Nanobody mutants against a surface-adhesin protein E-like domain

The target was the surface-adhesin protein E-like domain-containing protein from Desulfuromonadia.

Target sequence: MKRSWGIWALTAALTIMAPSAVPVSPAYAADDQWVLLDEDPSTSRYYYDTTSIVQDDEDSVTVRTKAVYTAEGKADALDTIGHPKGFEDLADTNFYYTINCSDDMSRLEKVVHRDSTGRTIKEYLLAGKTPWEQIEADTRMSLLRDAVCD

Starting nanobody, numbered sequentially along the chain: QLQLVESGGGLVQPGGSLRLSCEASGFPSDYYITGWYRQAPGKQRELVAFITDDGETKYADSVKGRFTISRDNAKNTVYLQMNSLRPEDTAIYYCAKRLPVGSRRDDESKRYWGKGTPVTVSS

Here is the predicted structure of the unmutated complex.
């Protein structure tokens, strides 16, 4: 018994119904690039980018991190920064650090706020504009130091 | 070394005015959000007003229309003009600075505090 190709023409509408044109953002998938450091349901999931790690000199490394906001965390972040125009779809914030592993200091080099599509909302270029900070115990920075320093 | 110094507090009658100053030193940029907080005896420290790195301002409902936050970047100073003062405004007023880096848990900059300046509003 032969199946009608007219049925396959109707099932070709499945390609129109397939929402494959809307990919899942890589920022929400666990993979080898992004390693979870900390998760707080009231704020965010905090990751570091293993592919971004660069040894700058004997004592210092550079690394990229991100905070992927929960719904509550997005609201808190927006309240904290004053609801700037264009931030309505804030999804994550990326941080670029230098860590001096020998004296346990960090310095923030860049901040990038992104929307749900991964597009930059705003970027702060902070190299040479921020102080070195002591890494405090029981912080996300201390978890980052432990992950990237020997 | 990072340092915040508040000044301009004092004793004032109800309906009077004070101008608080927060002078910053050792901060290498004006990218910080600067806030005024207050703490009355036996109460938690509360936000009064802040000014963002872009110059946007926010106020607690209790002070809207009476207090104005402003900034002079050439002097690295943030001001709180306090008008129509009430006895309920009596507190120690603290200046704080932070980077605009997101939520409280994700704040990778410490909030840097001044020592505070006392304000007393009474007859």
């Amino acid at each position: 018994m032969k199946r009608s190709w007219g049925i396959w023409a109707l099932t070709a509408a499945l390609t129109i119904m397939a929402p494959s044109a809307v990919p899942v953002s890589p920022a929400y998938a666990a993979d080898d690039q992004w390693v979870l450091l900390d998760e707080d349901p009231s704020t965010s999931r905090y990751y570091y980018d293993t592919t971004s790690i660069v040894q700058d000199d004997e004592d210092s490394v550079t690394v990229r991190t991100k905070a992927v906001y929960t719904a509550e965390g997005k609201a808190d972040a927006l309240d904290t920064i004053g609801h700037p125009k264009g931030f309505e779809d804030l999804a994550d914030t990326n941080f670029y650090y230098t860590i001096n592993c020998s004296d346990d200091m960090s310095r923030l080099e860049k901040v990038v706020h992104r929307d749900s599509t991964g597009r930059t909302i705003k970027e702060y270029l902070l190299a040479g504009k921020t102080p070195w900070e002591q890494i405090e115990a029981d912080t996300r920075m201390s978890l980052l130091r432990d992950a990237v320093c020997d | 070394q990072l340092q915040l110094v508040e000044s301009g507090g004092g004793l004032v009658q109800p309906g009077g005015s004070l101008r608080l100053s927060c002078e910053a030193s050792g901060f290498p940029s004006d990218y910080y959000i600067t806030g005024w907080y207050r703490q009355a005896p036996g109460k938690q420290r509360e936000l009064v007003a802040f000014i963002t790195d872009d110059g946007e301002t926010k106020y607690a409902d209790s002070v809207k229309g009476r207090f104005t936050i402003s900034r002079d970047n050439a002097k690295n100073t943030v001001y709180l003009q306090m008008n129509s003062l009430r006895p309920e405004d009596t507190a120690i007023y603290y200046c704080a600075k932070r980077l605009p880096v997101g939520s409280r848990r994700d704040d990778e900059s410490k909030r840097y505090w001044g020592k505070g300046t006392p304000v007393t509003v009474s007859s």

All structures and effects on binding were computed, and none was tested at the bench.

With D54F in CDR2, the nanobody was predicted to bind better than the starting design. The aspartate had formed a salt bridge with target K122, whereas the phenylalanine packed against both K122 and P84. Burying the ring apparently outweighed losing that bridge and another from binder D53 to the same lysine. This mutant became the parent.

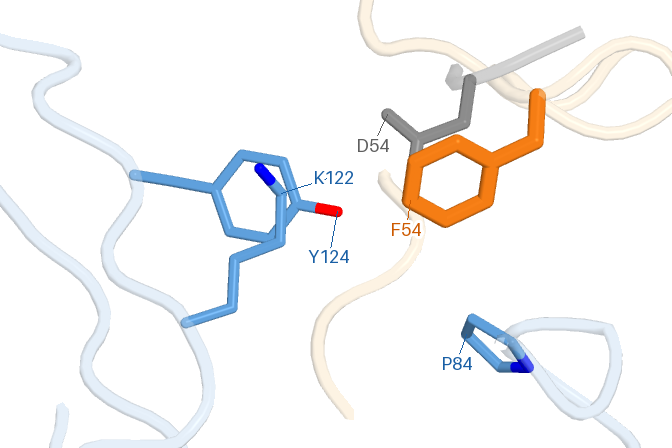
D54F beside target P84, K122 and Y124, with the old side chain gray, the new one orange and target residues blue. Here and below, any dashes link polar atoms that lie close in one sampled model; only those that persist from model to model count as bonds in the text.

R98T in CDR3 amounted to a predicted downgrade. The arginine had rested against target T80 and hydrogen-bonded to its backbone. Threonine only grazed T80, probably being too short to supply that bond, and binder P100 also came away from target I81.

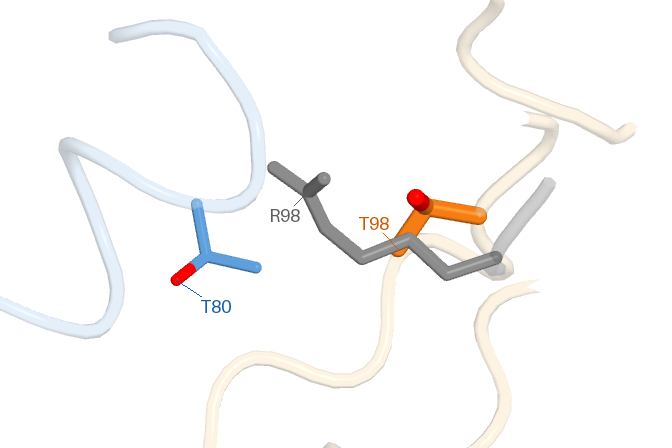
R98T beside target T80.

The next mutant carried K110N in CDR3, and modelled binding declined. The lysine's salt bridge with target E133 gave way to glancing contacts with E133 and L108, suggesting that the charge pair mattered. Binder E108 also lost its hold on target F95 and Y97.

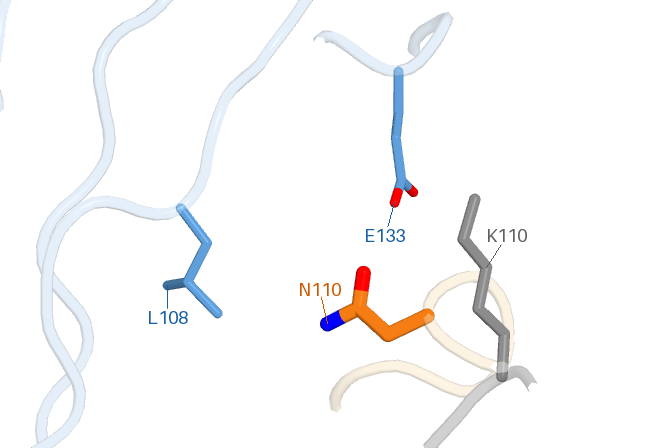
K110N near target L108 and E133, with the old binder laid onto the new pose.

With E108M in CDR3, predicted binding fell below the parent's. The glutamate had lain against target F95 and Y97, hydrogen-bonding to the latter. Methionine might seem a good partner for aromatic rings, but it found no stable contact, perhaps because the hydrogen bond had held the side chain in place.

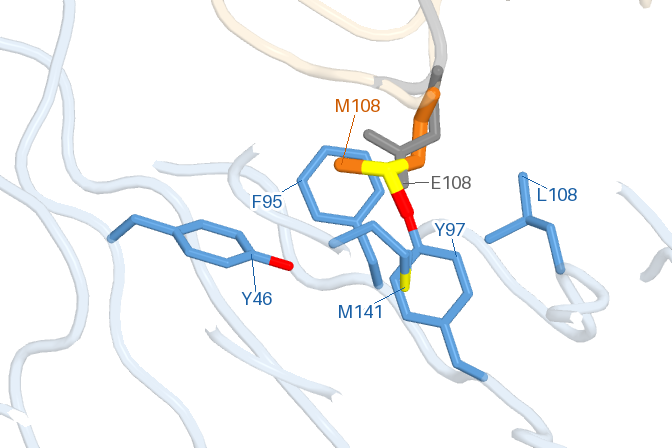
E108M with target Y46, F95, Y97, L108 and M141.

P100S in CDR3 was a step down in computed binding. Proline had touched both target I81 and Y124, and serine kept only Y124. The cost may have come from the smaller nonpolar surface or from loosening a loop that proline had stiffened.

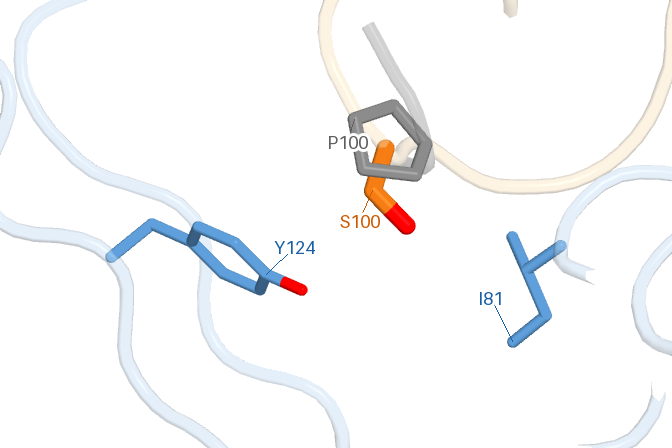
P100S beside target I81 and Y124.

Another CDR3 mutant introduced S103Y, and the prediction was weaker binding. Serine had sat against target helix residues D76 and A77, while tyrosine lay against T43 instead. Binder R104 lost its backbone hydrogen bond to target D76, and binder D106 its salt bridge with target R140, as though the ring had unsettled the loop.

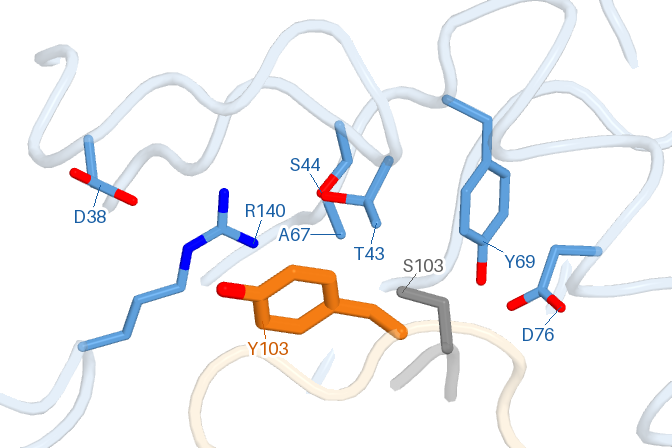
S103Y among target residues including T43, Y69, D76 and R140.

With E56I in CDR2, the nanobody ranked above the parent in predicted binding. Glutamate had only brushed target G82 and H83, whereas isoleucine settled against G82 and P84, plausibly extending the nonpolar patch made by binder F54. Binder K58 also gained contact with G82, although binder P100 and S103 left target I81 and A77, respectively. E56I was carried forward with D54F.

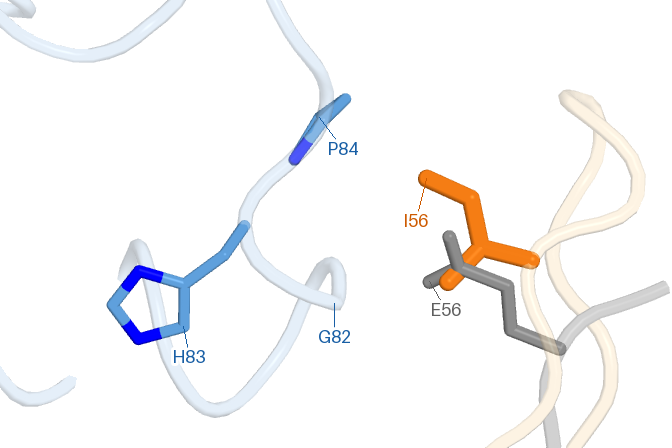
E56I beside target G82, H83 and P84.

R105I in CDR3 counted as a loss in expected binding. Arginine had paired with target D38 and lain against T43 and the like-charged R140; isoleucine scarcely reached R140. Hydrogen bonds from binder D107 to the target M141 backbone and from binder E108 to target Y97 also disappeared. A branched hydrophobic residue probably suited this charged patch poorly.

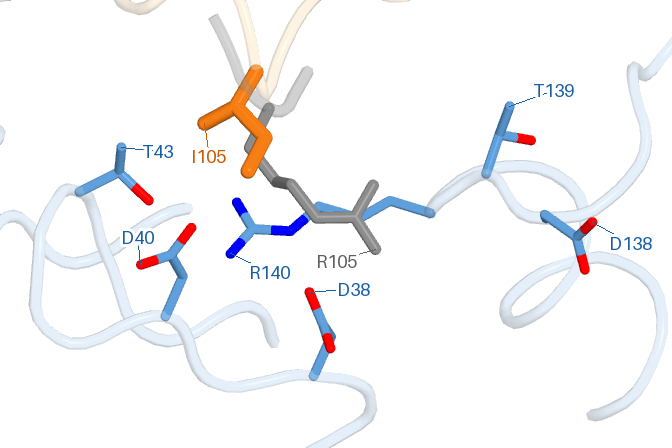
R105I among target residues including D38, D40, T43 and R140.

The parent was then given K110Y in CDR3, and predicted binding dropped. Tyrosine hydrogen-bonded to target S106 and packed against L108 and E133, but the salt bridge to E133 was gone, as were the hydrogen bonds of binder D107 and E108. Together with K110N, this pointed to a preference for positive charge here.

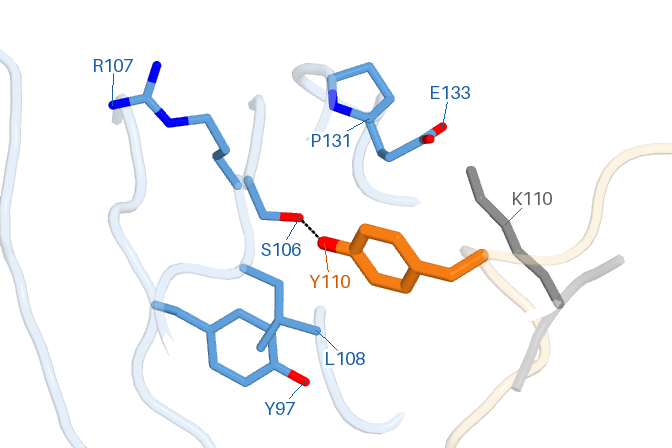
K110Y near target S106, L108 and E133, with the old binder laid onto the new pose.

With I33Y in CDR1, modelled binding fell far below the parent's. Both side chains touched target I81, but binder R98 lost its packing against target T80, and binder D107 and E108 lost their hydrogen bonds. The larger ring may have wedged the surfaces apart enough to disturb CDR3.

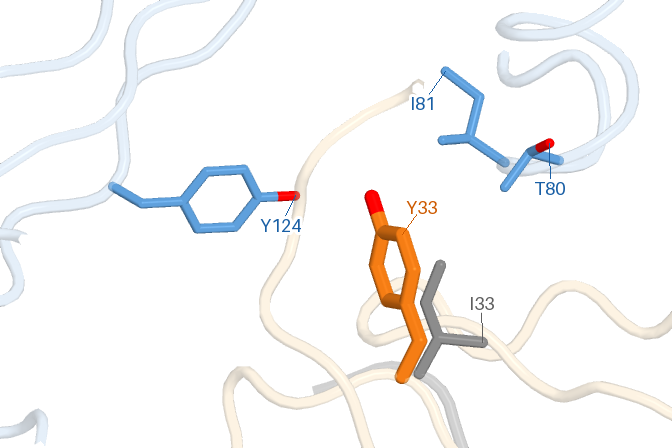
I33Y beside target T80, I81 and Y124.

K58L in CDR2 was a large predicted downgrade. Lysine had rested on target G82, leucine made no lasting contact, and binder I33 parted from target I81. Those modest losses did not fully explain the size of the drop.

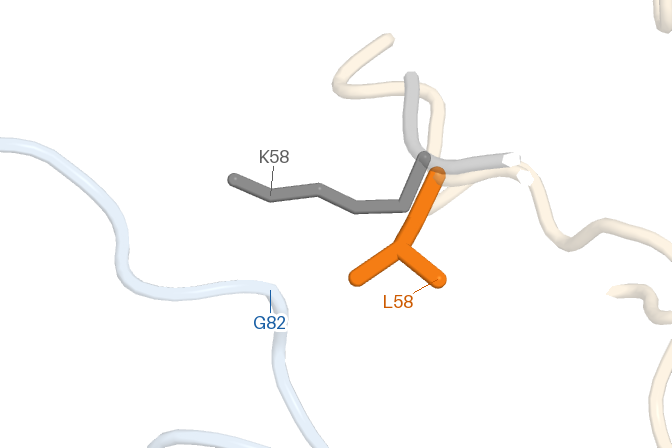
K58L near target G82.

The following mutant carried Y31D in CDR1, and computed binding hardly changed. Tyrosine had contacted target Y124 and L126, while aspartate retained only Y124, so the ring's contact with L126 seemed dispensable. The parent kept its tyrosine.

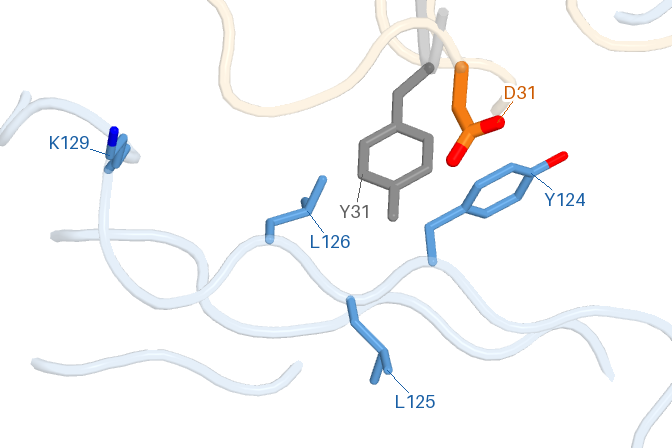
Y31D with target Y124, L125, L126 and K129.

With T52L in CDR2, the nanobody was expected to bind far worse than the parent. Threonine had only skimmed target I81 and G82, yet the leucine mutant could not be placed reliably on the target. Crowding was a possible cause, but there were no dependable contacts to confirm it.

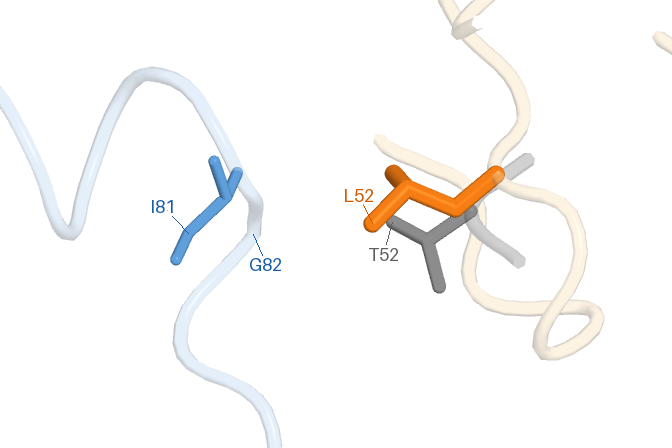
T52L near target I81 and G82.

R98Y in CDR3 came out as a predicted upgrade. Tyrosine preserved the hydrogen bond to the target T80 backbone, perhaps offering the necessary reach with less flexibility than arginine. The contacts alone did not explain the gain: the packing against T80 went, as did the links from binder K58, D106 and D107 to target G82, R140 and M141, respectively. R98Y joined D54F and E56I in the parent.

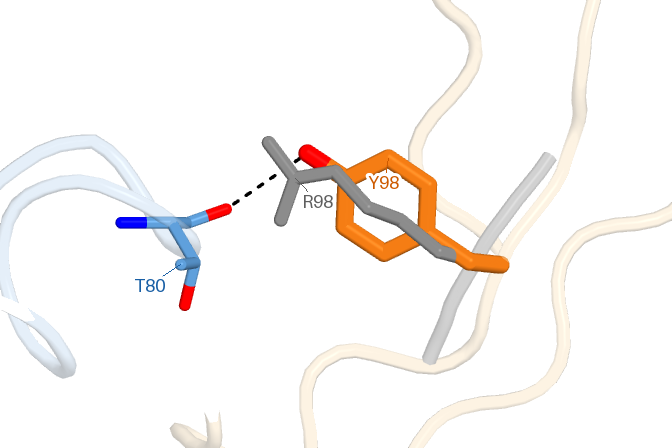
R98Y beside target T80.

V101F was then introduced in CDR3, and predicted binding declined sharply. Valine had fitted against target F95 and V111. Phenylalanine kept both and added L108, Y124 and L126, and binder R104 gained a backbone hydrogen bond to target D76. However, binder L99 lost target L126, suggesting that the ring overfilled the site and displaced a neighbour.

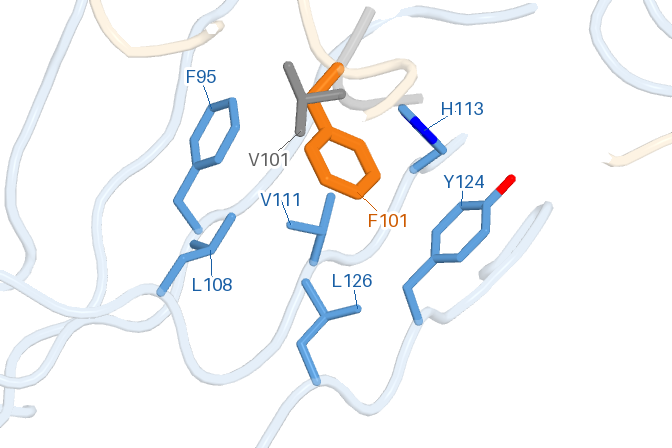
V101F among target F95, L108, V111, H113, Y124 and L126.

With R105D in CDR3, the nanobody stood level with the parent in modelled binding. In this parent, arginine had formed a salt bridge with target D40 while lying against the positive R140. Aspartate only grazed target D76, but binder D106 regained its salt bridge with R140, which may have balanced the loss. The mutation was not kept.

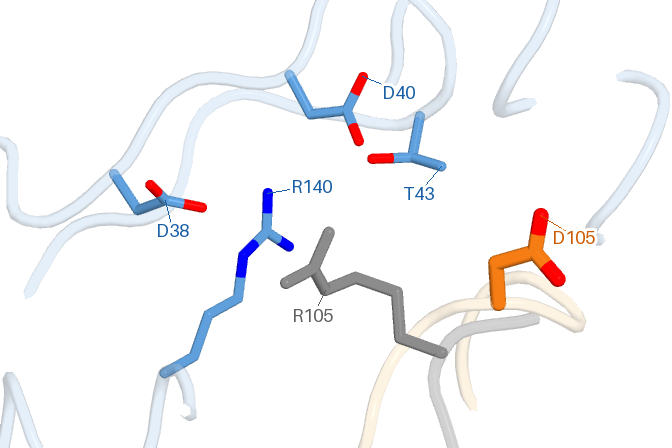
R105D near target D38, D40, T43 and R140.

The best design overall combined D54F, E56I and R98Y. It was predicted to bind far better than the starting nanobody, and its interface was modelled with confidence.

Final sequence: QLQLVESGGGLVQPGGSLRLSCEASGFPSDYYITGWYRQAPGKQRELVAFITDFGITKYADSVKGRFTISRDNAKNTVYLQMNSLRPEDTAIYYCAKYLPVGSRRDDESKRYWGKGTPVTVSS

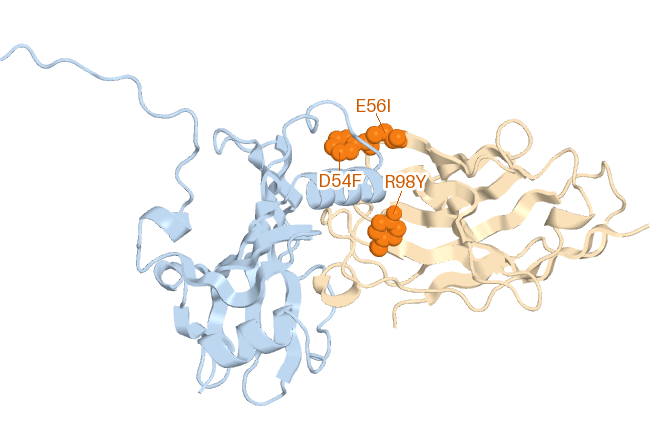
The whole final complex, with the target pale blue, the binder pale orange and the side chains that differ from the start as orange spheres.

Taken together, the predictions favoured hydrophobic side chains over acidic ones at binder positions 54 and 56, where F54 covered target P84, F87 and K122, and I56 covered G82 and P84. At binder position 98 they favoured a hydrogen-bond donor long enough to reach the target T80 backbone, with tyrosine the best of those tried. Compact nonpolar residues suited the hydrophobic contacts: binder I33 on target I81, binder P100 on target Y124, and binder V101 on target F95 and V111.

Elsewhere on the binder, the models preferred to keep the charged K58, E108 and K110, although neither lysine made a steady contact in the final complex, where E108 paired with target R140. Binder position 105 accepted either charge but fared worse with isoleucine, and position 31 tolerated losing its ring. Binder R104 and Y112 made polar contacts with target D76 and E133, respectively, but were never varied. Above all, the predictions argued against leucine at binder position 58 and added bulk at 33, 52 and 101, and less strongly at 103, even where the larger side chain touched more of the target.